# Shaping an antibody interface with uracil-DNA glycosylase

The target is uracil-DNA glycosylase: MSNVCRWYDQTSGMKRAWDKGLLAKAWIDNYCLNGGKNCVRKRRFETEGYVSPDYVLPDGTVDEKLKEARDKGIF

The starting antibody Fv, with heavy (H:) and light (L:) chains each numbered sequentially: VH: QVQLQESGPGLVKPSQTLSLTCSFSGFSLDTDNFLSGWIRQPSGKGLEWLAHILSSGRIFYNPSLKSRLTISKDTSKNQVSLKITSVTAADTAVYFCAHSGPDPLGLAYWGQGTLVTVSS VL: DIQMTQSTSSLSASVGDRVTITCRASQSVDSILNWYQQKPGKAVKLLIYYANRLQSGVPSRFSGSGSGTDYTLTISSLQQEDFATYFCQQFLRLRLTFGQGTKLEIK

Modelled complex:
Amino acid sequence: MSNVCRWYDQTSGMKRAWDKGLLAKAWIDNYCLNGGKNCVRKRRFETEGYVSPDYVLPDGTVDEKLKEARDKGIF
Amino acid sequence: QVQLQESGPGLVKPSQTLSLTCSFSGFSLDTDNFLSGWIRQPSGKGLEWLAHILSSGRIFYNPSLKSRLTISKDTSKNQVSLKITSVTAADTAVYFCAHSGPDPLGLAYWGQGTLVTVSS
Amino acid sequence: DIQMTQSTSSLSASVGDRVTITCRASQSVDSILNWYQQKPGKAVKLLIYYANRLQSGVPSRFSGSGSGTDYTLTISSLQQEDFATYFCQQFLRLRLTFGQGTKLEIK
């Protein structure tokens, strides 16, 4: 019974990080496969018109390892 | 294959309302796209963003023009429309519709543009 | 609003040249910056998104780089079909803003 967030399934930076093995599964399970419930990335896009960088986690915090990987072009 | 086509009046008199329609084919506005919008370009000048409508129905307007703009969509016809009220010569431009597709990080699909001239 | 500045309004170059076009934002756009190509009478074409990601169907001679407020588009070996106007555009905020454009002309 999948409750996939449309943001994750089609265009999410979280999907890109996951596909590269850079993101802990818990982030995917708790947000992206839970309908995007409480996802700061989704909320800011839909309410503020703000596009979260790919290194910003679903709770709104910056992951420095993801940021380093993005700066190096790994994902 | 995604195709976009702008349709507009060509010539509009000052103080009238300019109406534009963008027709889409090749996918659904609701399921294959995050946002659609309108950009214009006066002759010899740069690109000016006018408005977006998200697949959710949320709307964003260029604040310098917001009181004159109305964007809407008709998902059953796969169309997005823009109205600009009280036009002046400053509204003379080529008008483009553009569409993100499934990736909201850029405007991947653009129409060829339609020229609208505001003249008495 | 985030203002985008392309300080060079036009460049002259020859086929085969390496060309660099610059863009500056008034505040950080966190690499969520796009480059577009426009030719007269043609639909605008997305080249680069998220600073350095090449859009599908765009030749590999195009590349993007930069972070924060300073970004560049590079054409590694200019082709006849690359003479066009190039716009940068921030996408961090959906109130989109474009640079003024840099016209690339035949020298």

All structures and outcomes here are computed predictions, not measurements.

## Around target V51 and G49

Problem: A variant changes L to P at position H:105, D to Y at L:30 and S to Y at L:31. H:L105 grazes target V51, L:D30 rests on target P53, and L:S31 has no lasting contact. How does binding respond?

Solution: Computed binding goes up, and this variant becomes the template for further mutations. H:P105 packs against V51, L:Y30 keeps P53, and L:Y31 meets target Y55, R70 and D71, hydrogen-bonding to D71. That added surface plausibly helps, though no mutation is tested alone.

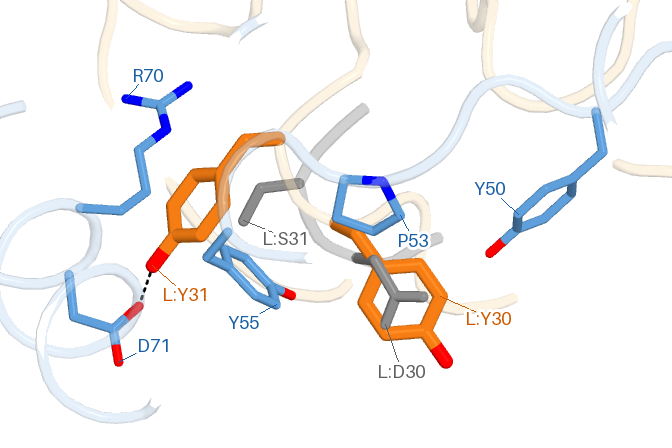
D to Y at L:30 and S to Y at L:31 near target P53, Y55, R70 and D71, with old side chains gray, new ones orange and target residues blue. Here and below, any dashes link polar atoms that lie close in one sampled model; the text follows the consensus of the predictions, so the two can differ.

Problem: H:R58 hydrogen-bonds to the backbone of target T47, H:P102 brushes target Q10, and L:L94 lies against target F45 and G49, bonding backbone to backbone with G49. What follows from R to K at position H:58, P to S at H:102 and L to F at L:94?

Solution: Predicted affinity is much lower, so the template stays. H:S102 settles against Q10, but H:K58 loses the T47 bond, and L:F94 loses both packing and backbone bond. The ring may fit poorly beside G49.

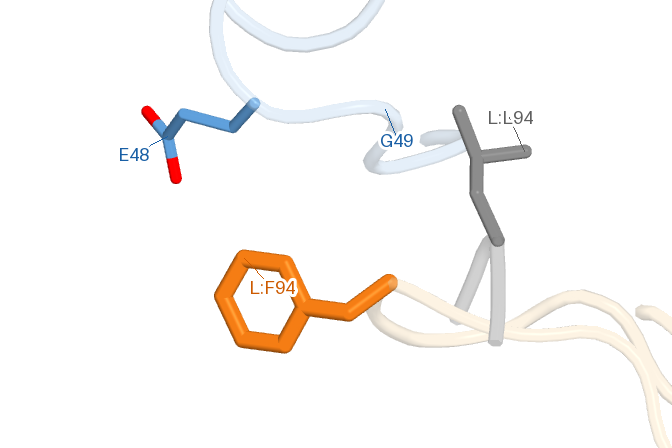
L to F at L:94 near target E48 and G49, with the old binder overlaid on the new pose.

Problem: H:F34 lies against target R6 and Q10, and L:L94 against target F45 and G49. What about F to N at position H:34 with L to I at L:94?

Solution: The pair is expected to hurt and is dropped. H:N34 only skims F45, while L:I94 touches G49 without the backbone bond. Either the missing ring or isoleucine's branching near the backbone could be responsible.

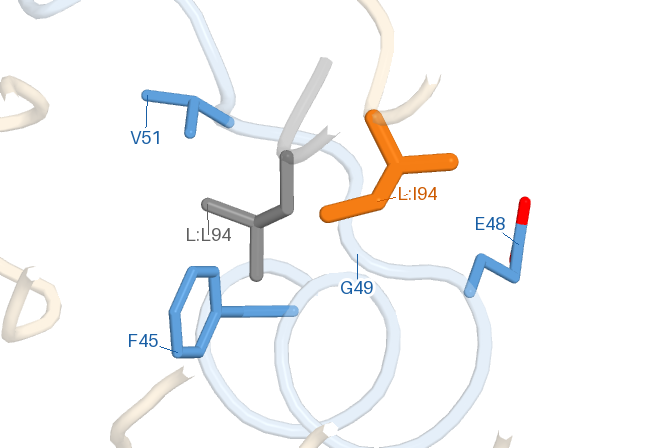
L to I at L:94 beside target F45, E48, G49 and V51.

## Target R6 and the surface around R70

Problem: Consider N to D at position H:33, S to T at H:56, R to K at H:58 and G to L at H:106. H:N33 grazes target R6, H:R58 bonds to target T47, and the other two lack steady partners. Is the combination favorable?

Solution: It is predicted to bind better, and all four mutations enter the template. H:D33 hydrogen-bonds through its backbone to R6, and H:F34 gains target F45. H:T56 and H:K58 make only glancing contacts, and H:L106 none that lasts. A negative charge near R6 may contribute, and the T47 bond appears dispensable.

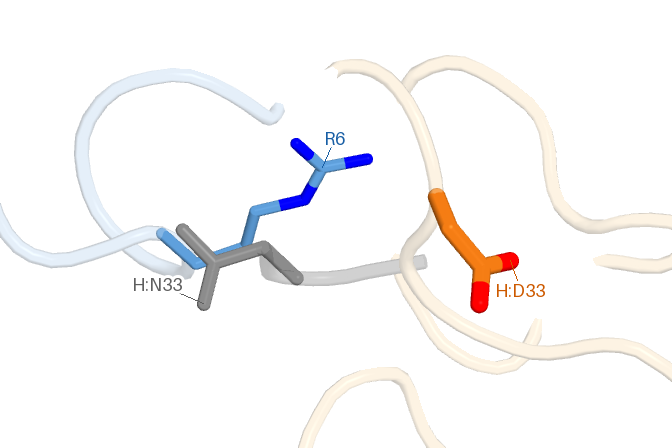
N to D at H:33 beside target R6, with the old binder overlaid on the new pose.

Problem: L:Y30 rests on target P53, while L:L92 touches target Y50 and pairs backbones with target V51. What do Y to H at position L:30 and L to M at L:92 do?

Solution: Computed binding is about the same, and the template is kept. L:H30 adds packing and a hydrogen bond with target Y55, to no evident benefit. L:M92 preserves leucine's contacts, as a similarly sized hydrophobic residue might.

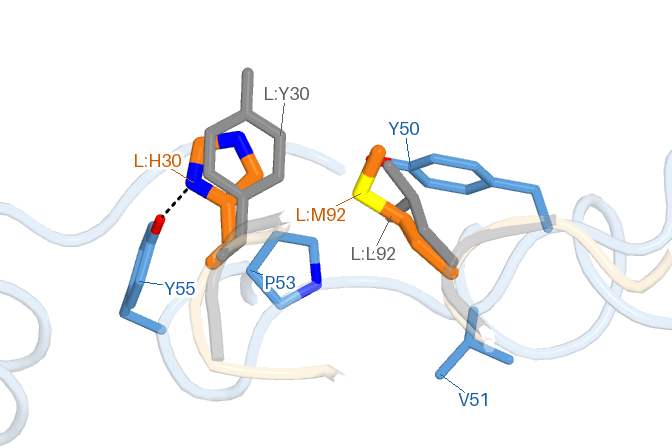
Y to H at L:30 and L to M at L:92 near target Y50, V51, P53 and Y55.

Problem: L:Y31 covers target Y55, R70 and D71 and hydrogen-bonds to D71. How does Y to R at position L:31 fare alone?

Solution: Predicted affinity is lower, so tyrosine stays. Arginine bonds to the backbones of R70 and D71, but it leaves Y55 and brings positive charge close to R70. Repulsion is a likely cost, and H:D33 and H:F34 also lose contacts with target R6.

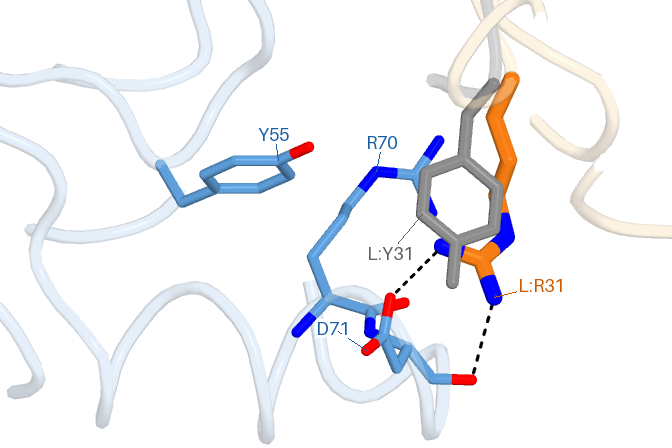
Y to R at L:31 beside target Y55, R70 and D71.

Problem: In the current template, H:P105 has no steady contact, and L:Y31 spans target Y55, R70 and D71. What happens with P to S at position H:105 and Y to G at L:31?

Solution: Computed binding goes down, and neither is kept. H:S105 meets target V51, but L:G31 holds on to nothing. Losing tyrosine's packing probably matters, although removing proline may also loosen the heavy-chain loop.

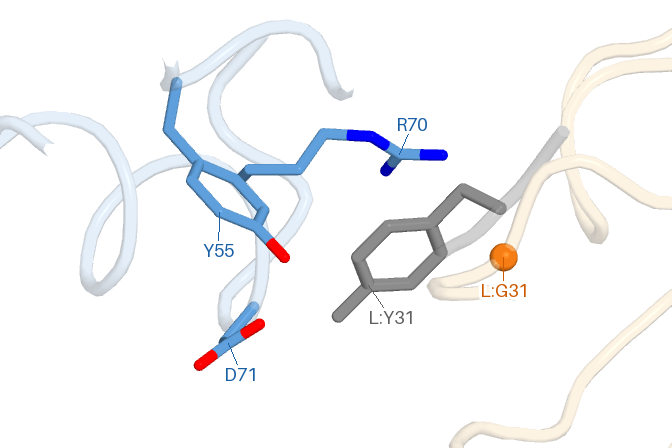
Y to G at L:31 beside target Y55, R70 and D71.

## Across the interface, from target R6 to D71

Problem: This variant has D to E at position H:33, F to L at H:60, D to V at H:103 and L to V at L:92. On the target, H:D33 bonds to R6, H:F60 covers E48 and G49, H:D103 brushes Q10 and S12, and L:L92 holds Y50 and V51. What is the net effect?

Solution: It is predicted to bind far worse and is set aside. H:E33 trades R6 for a salt bridge with target K42, close to the like charge of target E46, and H:L60 loses contact. H:V103 gains target Q10 and T11, and L:V92 keeps leucine's contacts, so suspicion falls on H:33 and H:60.

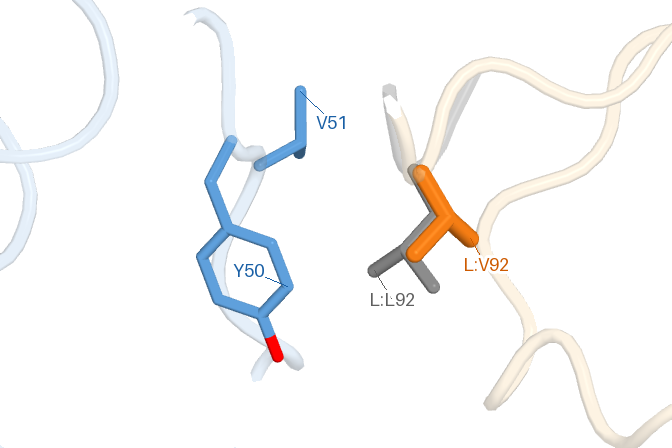
L to V at L:92 beside target Y50 and V51.

Problem: H:D33 bonds to target R6, L:Y31 covers the target's R70 patch, and L:F91 sits on target V51. What comes of D to N at position H:33, Y to G at L:31 and F to E at L:91?

Solution: Computed binding goes down sharply, and the template stands. The complex is too uncertain to read contacts from. Placing a charge against hydrophobic V51 could compound the loss of tyrosine, but that is conjecture.

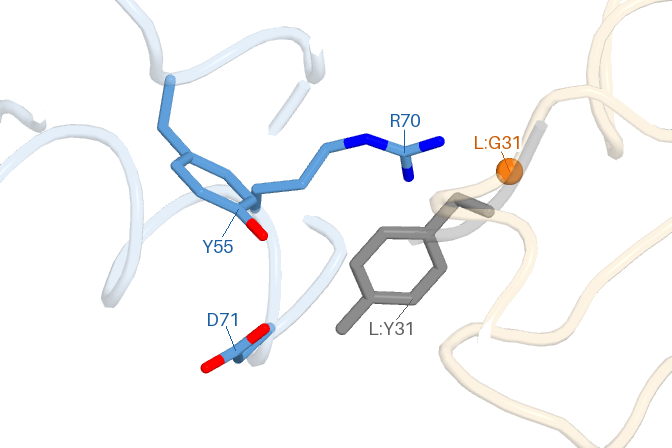
Y to G at L:31, shown with target Y55, R70 and D71.

Problem: Take F to V at position H:34, F to N at H:60 and R to M at L:53. H:F34 touches target R6 and F45, and H:F60 target E48 and G49. L:R53 forms a salt bridge with target D54 and rests on target R16, near the positive charges of both R16 and R70. Which way does binding move?

Solution: Predicted affinity is lower, and the variant is discarded. L:M53 keeps R16, shedding both repulsion and salt bridge, while H:V34 and H:N60 lose touch with the target. The missing rings may outweigh any electrostatic relief.

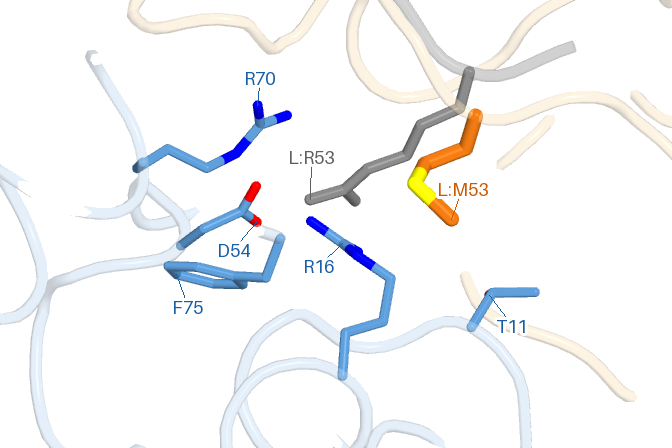
R to M at L:53 among target R16, D54, R70 and F75.

Problem: H:P102 grazes target Q10, L:Y30 touches target P53, and L:Y31 covers target Y55, R70 and D71. What about P to S at position H:102, Y to D at L:30 and Y to G at L:31?

Solution: The set is expected to hurt badly and is not adopted. H:S102 bonds to target D9, and L:D30 gains Y55 and a salt bridge with R70. However, L:G31 has no partner, and L:Y50 and L:N52 lose their hydrogen bonds to R70. The new polar contacts seem a poor exchange for that network.

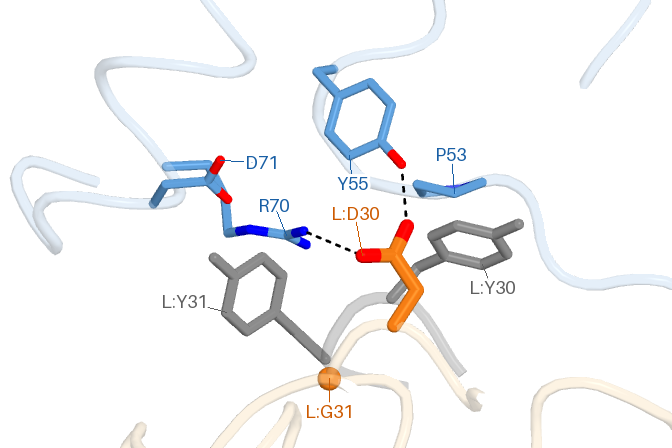
Y to D at L:30 and Y to G at L:31 near target P53, Y55, R70 and D71.

Problem: H:D33 bonds to target R6, L:Y31 to target D71, and L:L92 to target V51 while touching target Y50. How do D to Y at position H:33, Y to G at L:31 and L to D at L:92 fare?

Solution: The variant is predicted to bind much worse, leaving the template unchanged. No reliable structure emerges, so contacts cannot explain the drop. Each variant with L:G31 so far fares poorly, though always alongside other mutations.

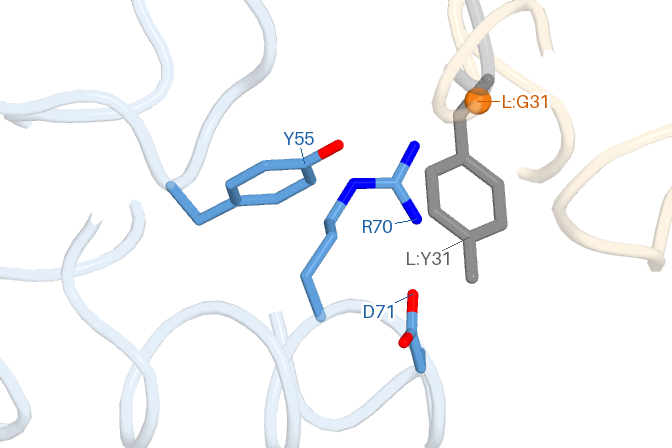
Y to G at L:31 near target Y55, R70 and D71.

## Around target R16, T11 and D71

Problem: L:R53 pairs with target D54 but lies against target R16 and near target R70, both positive. What does Y in its place do, with R to Y at position L:53 as the only mutation?

Solution: Predicted affinity is higher, and L:Y53 joins the template. Its ring packs against target R16 and F75, and it hydrogen-bonds to the F75 backbone. Nearby, L:Y49 gains target T11 and L:Y50 gains R16. Less repulsion and broader packing apparently outweigh the lost salt bridge.

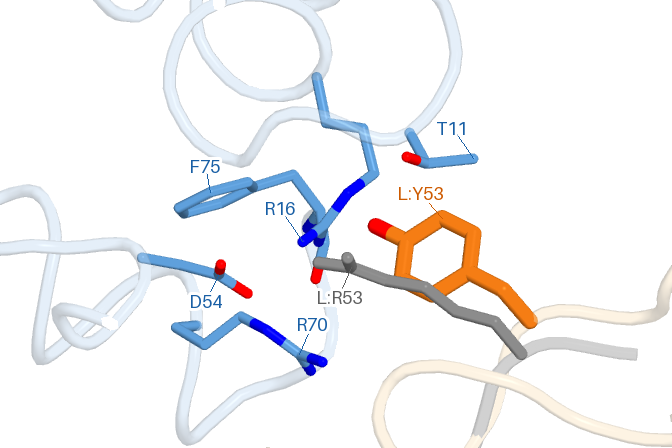
R to Y at L:53 among target T11, R16, D54, R70 and F75.

Problem: H:P102 now skims target R6, and H:D103 lies against the like-charged target D9. What follows from P to S at position H:102 and D to T at H:103?

Solution: Computed binding goes up, and both are carried forward. H:S102 brushes target D9 and Q10, and H:T103 rests on target T11. Elsewhere, H:D33 forms a salt bridge with R6 and H:L35 reaches target F45, while H:F34 releases target R6 and W7. Removing an acid beside D9 is a plausible cause, though the two mutations are not separated.

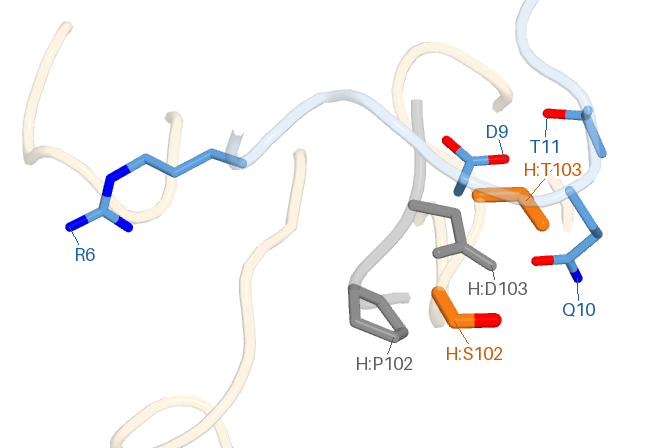
P to S at H:102 and D to T at H:103 near target R6, D9, Q10 and T11.

Problem: L:Y31 now touches target R70 and D71, still hydrogen-bonding to D71. What does Y to Q at position L:31 do?

Solution: Predicted affinity is essentially unchanged, and the template keeps tyrosine. L:Q31 packs against R70 alone. This suggests that the D71 bond is optional, and that an uncharged side chain reaching R70 can suffice.

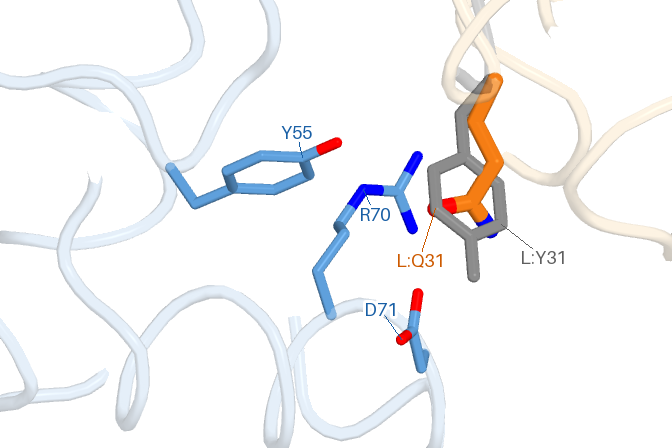
Y to Q at L:31 beside target Y55, R70 and D71.

## Around target W7 and F45

Problem: H:S55 lightly touches target R6 and W7, and L:F91 sits on target V51. What about S to D at position H:55 with F to W at L:91?

Solution: The pair is predicted to bind worse and is left out. H:D55 merely grazes R6, and L:W91 stays on V51. H:D33 trades its R6 salt bridge for a backbone bond, and H:F34 replaces H:L35 on target F45. This rearrangement or tryptophan's bulk may be the cost.

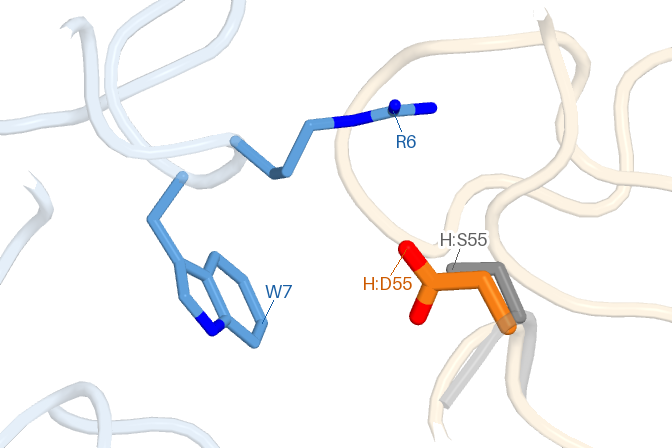
S to D at H:55 beside target R6 and W7.

Problem: H:L35 touches target F45, H:P104 target W7, and L:L92 target Y50 and V51. How does binding respond to L to F at position H:35, P to D at H:104 and L to V at L:92?

Solution: Computed binding goes down steeply, so the template stays. H:F35 and L:V92 preserve the old contacts. H:D104 hydrogen-bonds to target T11 but gives up W7 and puts an acid near target D9, making it the likeliest cause.

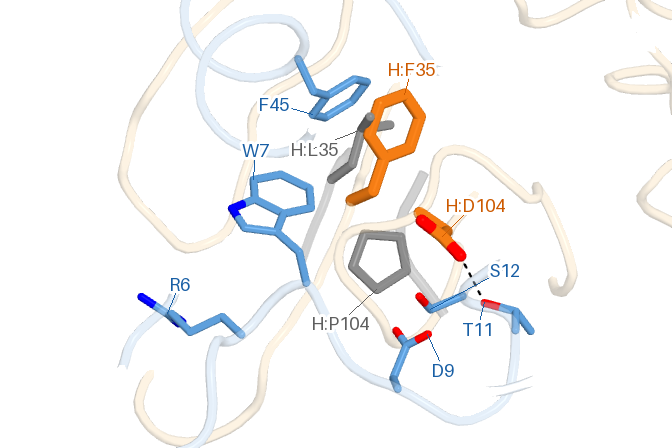
P to D at H:104 and L to F at H:35 near target W7, D9, T11 and F45.

## The whole interface

The best design is the template completed by H:S102 and H:T103, and it is predicted to bind far better than the start. It also carries H:D33, H:T56, H:K58, H:P105, H:L106, L:Y30, L:Y31 and L:Y53.

Its sequence is: VH: QVQLQESGPGLVKPSQTLSLTCSFSGFSLDTDDFLSGWIRQPSGKGLEWLAHILSTGKIFYNPSLKSRLTISKDTSKNQVSLKITSVTAADTAVYFCAHSGSTPPLLAYWGQGTLVTVSS VL: DIQMTQSTSSLSASVGDRVTITCRASQSVYYILNWYQQKPGKAVKLLIYYANYLQSGVPSRFSGSGSGTDYTLTISSLQQEDFATYFCQQFLRLRLTFGQGTKLEIK

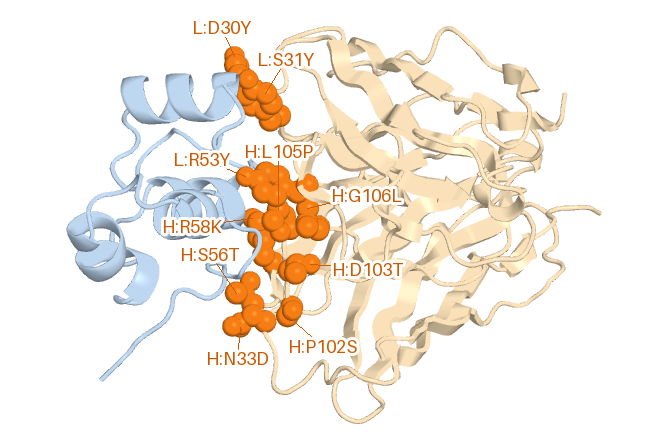
The final complex, with the target pale blue, the binder pale orange and side chains that differ from the start as orange spheres.

On the light chain, the predictions favor uncharged side chains that pack against target R16 and R70. Single mutations give the clearest evidence: tyrosine over arginine at L:53, and tyrosine or glutamine at L:31, where arginine is expected to hurt. They also appear to favor keeping the bonds from L:Y50 and L:N52 to R70.

Along the target stretch from F45 to P53, they favor hydrophobic contacts from H:L35, H:L54, H:F60, H:P105, L:Y30, L:I32 and L:F91, with leucine or methionine at L:92 and leucine at L:94. Near the target's N-terminus, they favor aspartate at H:33 facing R6, proline at H:104 on W7 and neutral threonine at H:103 on T11.

Combined mutations, which are weaker evidence, suggest avoiding acids near target D9 or at L:91 and L:92, glycine at L:31, and smaller replacements for the rings at H:34 and H:60. In these predictions, an added hydrogen bond or salt bridge seldom makes up for lost packing or a nearby like charge.